Target, the thiamine biosynthesis protein ThiS: MTITCNGEAVSTTACSLADLLTARLGEPAPPGVAVAVNGEVLPRSVWAAPLLLEGDVVEIVTAVQGG

Starting design, an 82-residue minibinder: SKERRYELEKLKERIRKLHKRSSLSPKAKRLLLELYAIADNADNDRISYVELNEDITVTIDEASDSLIEDIEDLIDYIVENV

Backbone model:
Amino acid sequence: MTITCNGEAVSTTACSLADLLTARLGEPAPPGVAVAVNGEVLPRSVWAAPLLLEGDVVEIVTAVQGG
Amino acid sequence: SKERRYELEKLKERIRKLHKRSSLSPKAKRLLLELYAIADNADNDRISYVELNEDITVTIDEASDSLIEDIEDLIDYIVENV
């Protein structure tokens, strides 16, 4: 299916945010990351649910951290 | 602390509500999502960097006693100025 991820069209087999994050960032629930789908910020507790649909608009942000 | 964790959850909920507002710019929404990520991960003794524009980068110290106030001030700035 095709989704928009951070403004870019992405072809993916991911069914959940956790799968998408694993493919993109290497782990299903990386620290310092927040996600919005179709304008709604989704808490970590739902990232494993198979909620991704064709045409979804996903924003993924990683906090820039030091230390 | 339990009080700090409660306040962080309140900040996350405030951000979720603000992020839904159509009047905010795409940049403002991305910055709010970044603050959500920081609030969600605040117990790791990290220093986070938030770039408000090409000239201004703000640091947020997760170990600071003023963490909640610092995030609230940034939320207000973003909503008013971005």
């Amino acid at each position: 299916m095709t989704i928009t991820c951070n403004g870019e069209a992405v072809s993916t087999t991911a069914c959940s945010l956790a799968d998408l994050l694993t493919a993109r960032l290497g782990e299903p629930a990386p620290p310092g990351v927040a996600v919005a789908v179709n304008g709604e910020v989704l808490p970590r507790s739902v990232w494993a649910a198979p909620l991704l649909l064709e045409g979804d608009v996903v924003e993924i942000v990683t906090a820039v951290q030091g230390g | 602390s339990k009080e700090r964790r409660y306040e962080l959850e309140k900040l996350k909920e405030r951000i979720r509500k603000l992020h839904k507002r159509s009047s905010l710019s795409p940049k403002a929404k991305r910055l709010l999502l970044e603050l959500y990520a920081i609030a969600d991960n605040a117990d790791n003794d990290r220093i986070s960097y938030v770039e408000l524009n090409e000239d201004i980068t703000v640091t947020i110290d997760e170990a600071s006693d003023s963490l909640i106030e610092d995030i609230e001030d940034l939320i207000d700035y973003i909503v008013e100025n971005v």

The site centered on a nonpolar patch of the target, formed by Val33 to Ala36, Val41 and Val61 and bordered by Glu40, Arg44 and Glu59. The binder laid its second helix across this patch and its first helix beside target Gly39 to Val41, while its first strand paired with the target's C-terminal tail at Val64 to Gly66. All structures and all changes in binding described here were computed, not measured.

## Round 1: position 33

Carrying Leu33Phe, the binder was predicted to bind less well than the reference, the best design so far and at this point the starting one. From the second helix, Leu33 touched target Ala34, Val35, Ala36, Val41, Glu59 and Val61. Phenylalanine reached the same residues, but binder His19 stopped packing against target Gly39. The rigid ring probably fitted the patch less comfortably than leucine.

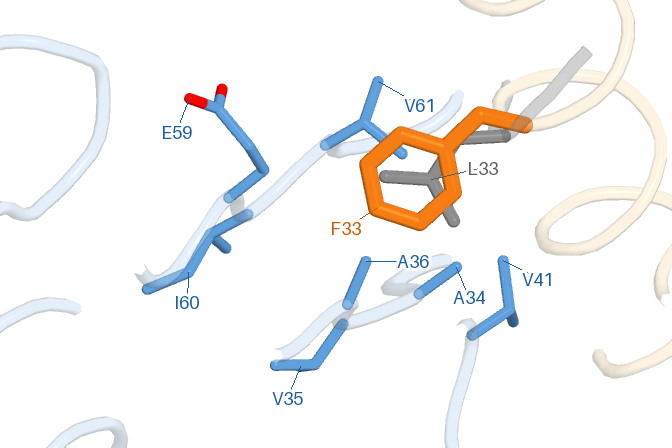
Leu33Phe, with the old side chain in gray, the new one in orange and target residues, including Ala34, Val41 and Val61, in blue. These views use one predicted model apiece and draw its polar contacts as dashes; the discussion ignores those that don't recur across predictions.

## Round 2: position 37

Predicted binding with Ala37Ser worsened sharply. Both side chains rested against target Val33 and Ala34, so the contacts alone did not explain the drop. A plausible cause was the cost of burying a hydroxyl against nonpolar surface.

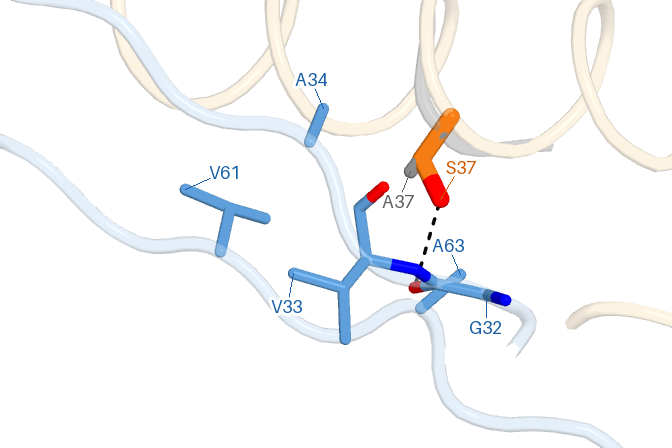
Ala37Ser with target Val33, Ala34 and Val61.

## Round 3: positions 34 and 38

The Glu34Asp/Ile38Leu variant was expected to bind much less tightly than the reference. The shorter aspartate nearly lost contact with target Val61, and leucine, like isoleucine, only grazed target Ala63. Binder Ala37 gained contact with target Ala63, but binder Leu33 left target Glu59, and binder Ser48 and Glu62 lost their hydrogen bonds to target Gln65. This suggested a shifted interface, attributable to neither substitution alone.

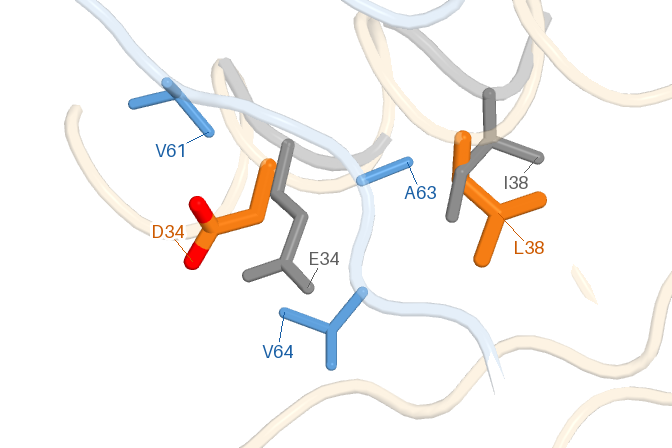
Glu34Asp/Ile38Leu with target Val61, Ala63 and Val64.

## Round 4: position 36

Tyr36Ile appeared to leave computed affinity lower. Tyrosine had spanned target Ala34 and Val41, whereas isoleucine reached only the former. Binder Ala37 picked up target Val61 to Ala63, but binder Arg16 and His19 lost their hydrogen bonds to the target backbone. The ring may have helped seat the first helix.

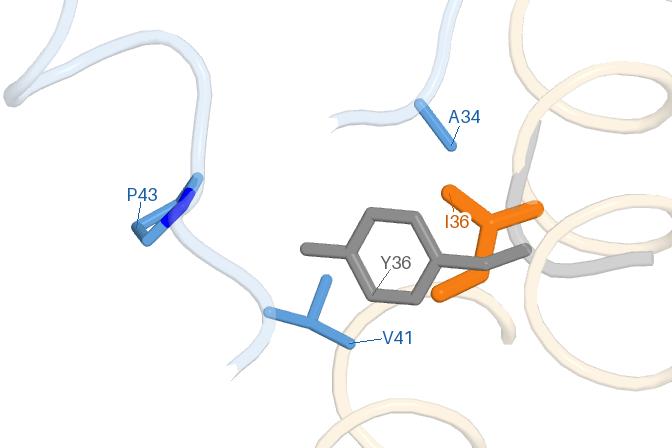
Tyr36Ile with target Ala34, Val41 and Pro43.

## Round 5: position 33

As a result of Leu33His, much of the predicted affinity was lost. The variant could not be placed reliably on the target, so its contacts were unknown. A polar ring presumably suited the nonpolar center of the site poorly.

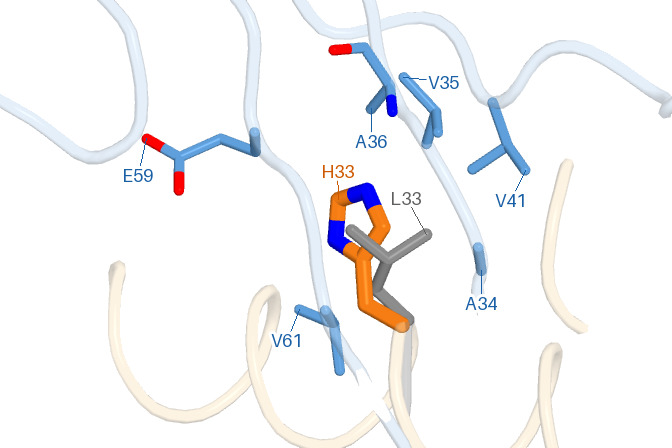
Leu33His, superimposed on the earlier design's pose, with target Ala34, Val41 and Val61.

## Round 6: position 16

Relative to the reference, Arg16Trp seemed to strongly disfavor complex formation in the model. On the first helix, tryptophan kept both the packing against target Val41 and the hydrogen bond to its backbone, leaving the loss unexplained by contacts. Its bulk, or the removal of positive charge near target Glu40, may have mattered.

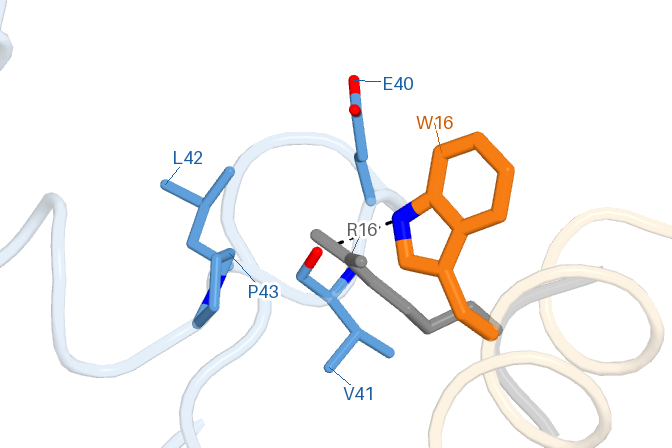
Arg16Trp with target Glu40, Val41 and Pro43.

## Round 7: position 37

With Ala37Met, the binder was impaired in predicted binding. Methionine extended beyond target Val33 and Ala34 to Gly32 and Val61 to Ala63, and binder Arg30 and Asn41 gained hydrogen bonds to the target backbone. However, binder Tyr36 left target Ala34, and binder Ile47 and Ser48 lost their hydrogen bonds to the tail. The larger side chain probably acted as a wedge.

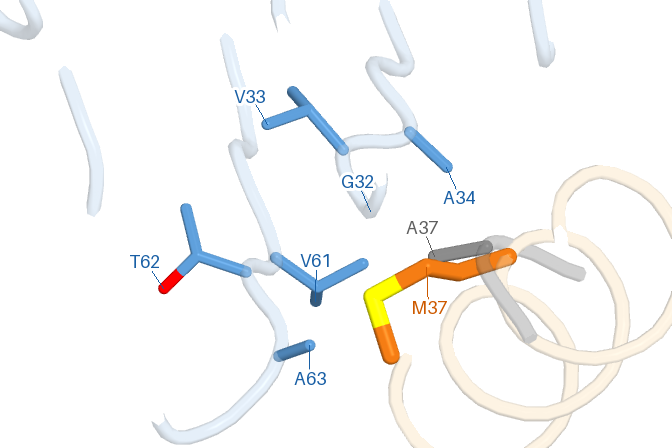
Ala37Met with target Gly32 to Ala34 and Val61 to Ala63.

## Round 8: position 47

Modelled binding with Ile47Val held, and the reference was retained. Either residue in the binder strand formed a backbone hydrogen bond with target Gly66, an interaction that should depend little on one side-chain methyl group.

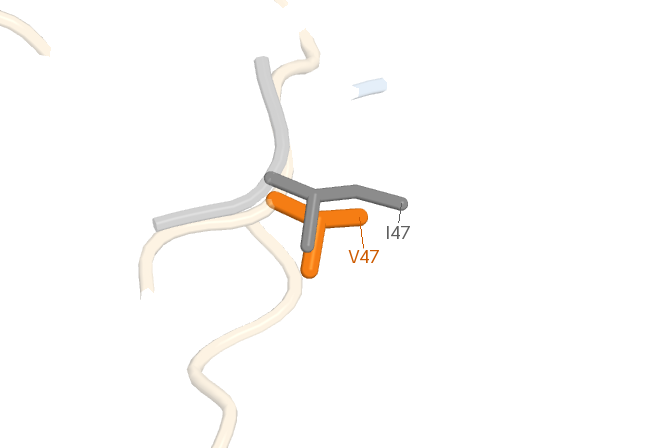
Ile47Val, with no target residue near enough to be drawn.

## Round 9: position 48

Taken alone, Ser48Tyr was predicted to tighten binding, and the variant became the reference. Serine had hydrogen-bonded to target Gln65, whereas tyrosine lay along target Ala63, Val64 and Gln65. Binder Ala37 and Ile38 gained contact with target Gly32 and Ala63, respectively, and binder Tyr49 shifted its packing from target Val64 to Gly66. Covering the tail with a ring apparently outweighed the hydrogen bonds to target Gln65 lost from binder Ser48 and Glu62.

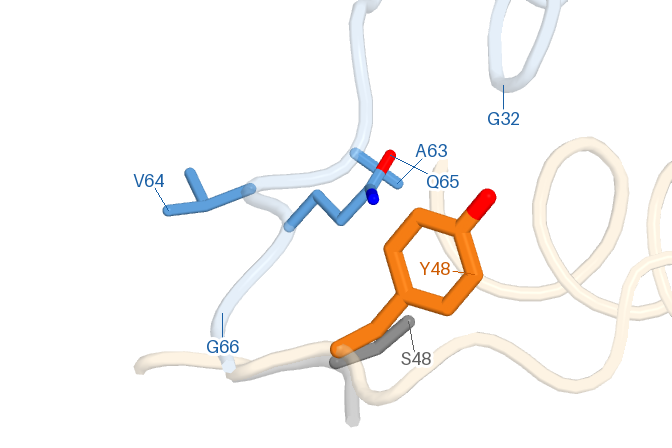
Ser48Tyr with target Ala63, Val64 and Gln65.

## Round 10: positions 19 and 49

His19Gln/Tyr49Met seemed to leave computed affinity about where it was, and was not kept. Glutamine still touched target Val41 but lost the hydrogen bond and packing with target Gly39. Methionine preserved the backbone bond to target Val64 and contact with Gly66, giving up Gln65. Binder Leu33 gained contact with target Val35. The lost interactions were either minor or offset.

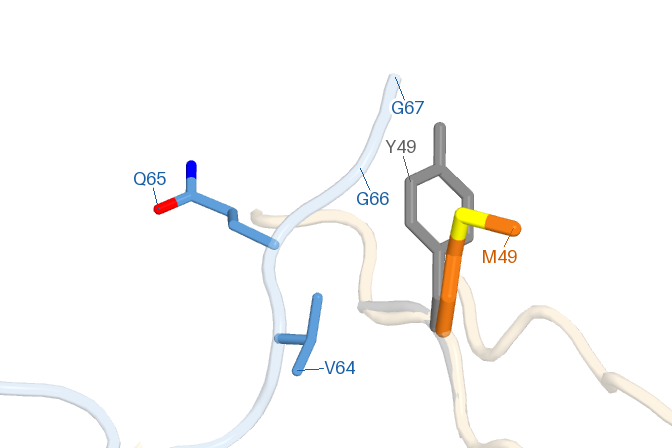
Tyr49Met with target Val64 to Gly67.

## Round 11: positions 30 and 48

With Arg30Glu/Tyr48Phe, predicted affinity was neither gained nor lost, and the reference stood. Binder Arg30 had formed a salt bridge with target Glu59, while glutamate merely brushed target Val61. Phenylalanine covered target Ala63 to Gln65 as tyrosine had. Unless the effects cancelled, neither the salt bridge nor the tyrosine hydroxyl contributed much.

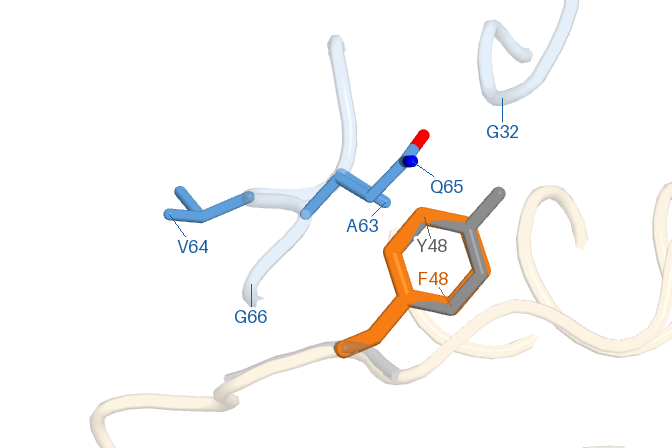
Tyr48Phe with target Ala63, Val64 and Gln65.

## Round 12: positions 20 and 36

Compared with the reference, Lys20Leu/Tyr36Phe was predicted to disfavor complex formation. Leucine gave up the lysine's salt bridge with target Glu40 and scarcely reached the surface. Phenylalanine kept contact with target Val41 but not Ala34. Either loss could have been responsible.

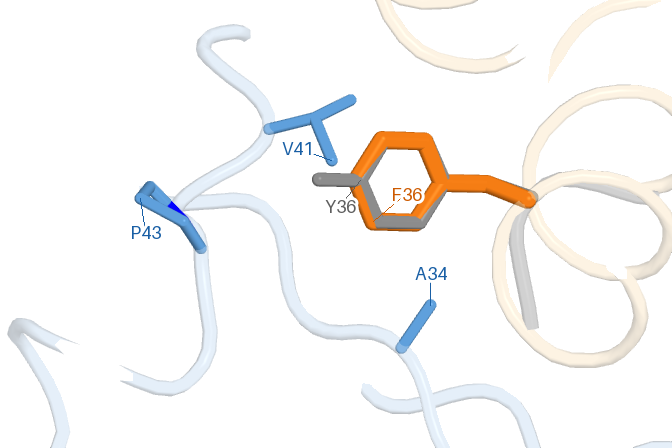
Tyr36Phe with target Ala34, Val41 and Pro43.

## Round 13: positions 40 and 47

Carrying Asp40Glu/Ile47Val, the binder was weaker in modelled binding. Glutamate kept the salt bridge with target Arg44 and added packing and a hydrogen bond to its backbone, while binder Asn41 left target Gly32. Valine kept the bond to target Gly66. Because Ile47Val alone had been neutral, the longer acid was the likelier cause, perhaps by displacing the helix.

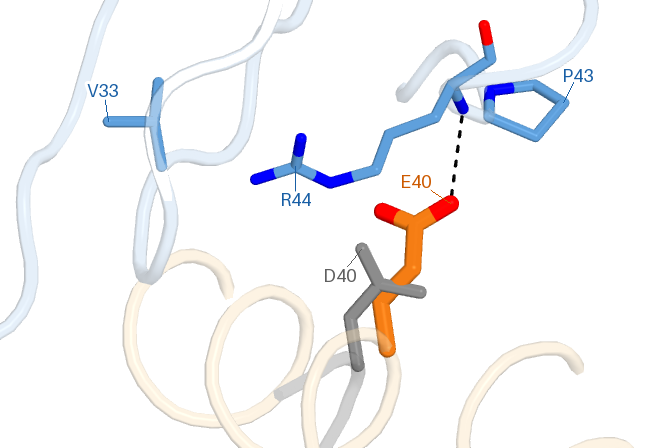
Asp40Glu with target Val33, Pro43 and Arg44.

## Round 14: positions 2 and 19

Predicted binding with Lys2Pro/His19Tyr improved, and both substitutions joined Ser48Tyr in the reference. Tyrosine lost the histidine's hydrogen bond to target Gly39 but extended its packing from target Gly39 and Val41 to Ala36, with which binder Leu33 also regained contact. Position 2 made no lasting contact before or after. Broader nonpolar coverage at position 19 was the more plausible explanation, although it was not tested alone.

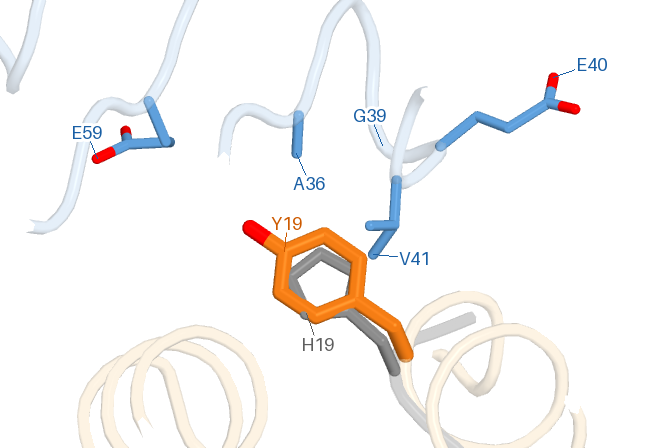
His19Tyr with target Ala36, Gly39 and Val41.

## Round 15: positions 45 and 72

Asp45Gly/Glu72Gln appeared to leave computed affinity essentially unchanged and was not carried forward. These binder positions, in a loop and the third helix, had no persistent contact with the target in either form.

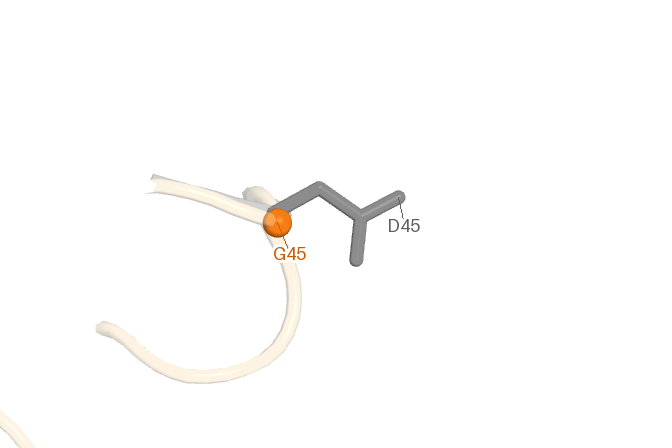
Asp45Gly, with no target residue near enough to be drawn.

## Round 16: positions 30 and 41

As a result of Arg30Leu/Asn41Leu, predicted affinity fell. Binder Leu30 lost the salt bridge with target Glu59, while binder Leu41 touched target Pro31 as well as Gly32. Losing that bridge had been tolerated in round 11, so leucine itself may have been unsuitable at one or both positions. The contacts did not settle which.

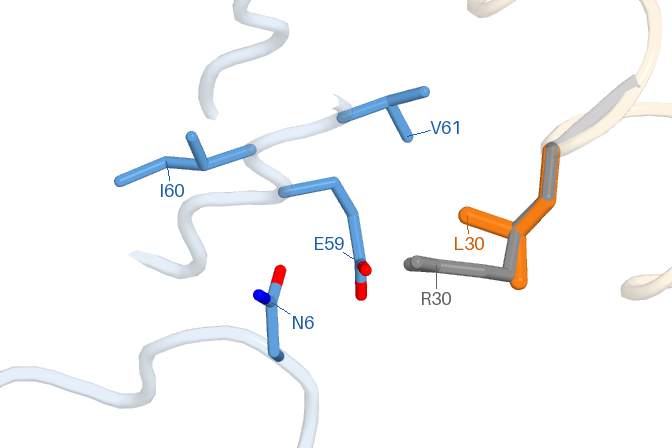
Arg30Leu with target Asn6, Glu59 and Val61.

## Round 17: positions 16 and 47

Relative to the reference, Arg16Lys/Ile47Val seemed to leave modelled complex formation unaffected, and was not adopted. Lysine stayed against target Val41 but lost the hydrogen bond to its backbone and the salt bridge that arginine by then made with target Glu40. Valine again paired with target Gly66. Together with round 6, this suggested that a flexible, positive side chain mattered more at position 16 than either bond.

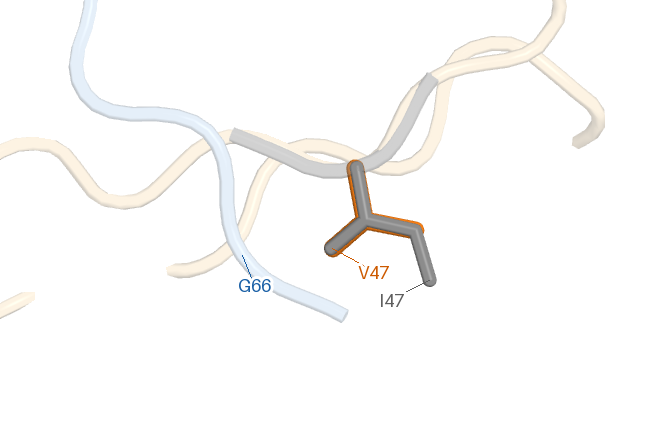
Ile47Val with target Gly66.

## Round 18: positions 19 and 37

Carrying Tyr19Phe/Ala37Lys, the binder was severely impaired in predicted binding. Phenylalanine kept the tyrosine's contacts and added target Glu40. Lysine reached past the alanine's partners to target Gly32 and Val61 and hydrogen-bonded to the backbone of target Thr62. Binder Arg30 gained contacts too, but binder Glu34 and Ile38 left target Ala63, and binder Asn41 left target Gly32. Given rounds 2 and 7, a long, charged residue at position 37 was the probable cause, though it was not isolated.

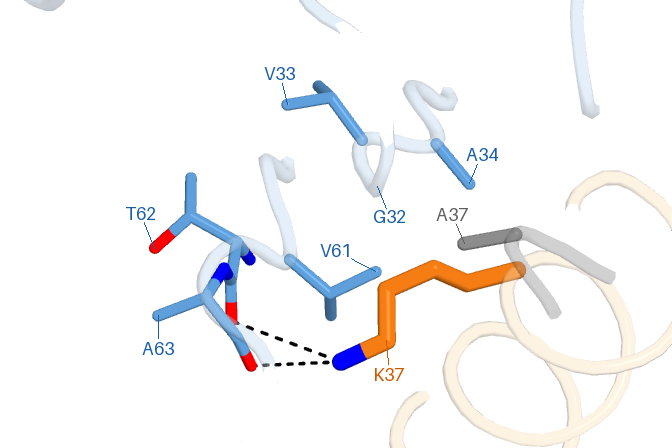
Ala37Lys with target Gly32 to Ala34 and Val61 to Ala63.

## Final design and preferences of the site

The best design, from round 14, carried Lys2Pro/His19Tyr/Ser48Tyr and was predicted to bind better than the starting design.

Final sequence: SPERRYELEKLKERIRKLYKRSSLSPKAKRLLLELYAIADNADNDRIYYVELNEDITVTIDEASDSLIEDIEDLIDYIVENV

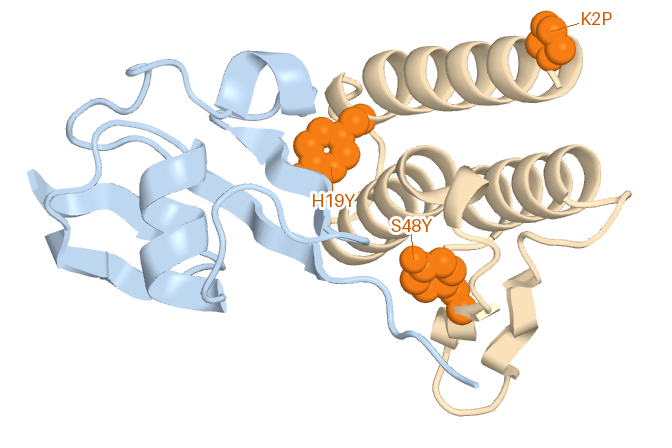
The final complex, with the target in pale blue, the binder in pale orange and the side chains changed from the start as orange spheres.

The predictions favored a close fit of the binder's second helix to the nonpolar patch, with leucine at position 33, a small nonpolar alanine at 37 and tyrosine at 36. On the weaker evidence of paired substitutions, they also favored keeping binder Glu34 and Ile38, and the short Asp40 opposite target Arg44. At the edges, they favored an aromatic ring at binder position 48 along the target's tail, probably another at 19 over target Ala36 and Val41, and arginine or lysine at 16. Binder positions 47 and 49 paired with the tail through their backbones and tolerated the replacements tried.

The predictions disfavored rings at binder position 33, polar or larger residues at 37, isoleucine at 36 and tryptophan at 16. Added contacts were not enough in themselves: larger side chains in the second helix often touched more of the target while predicted binding fell.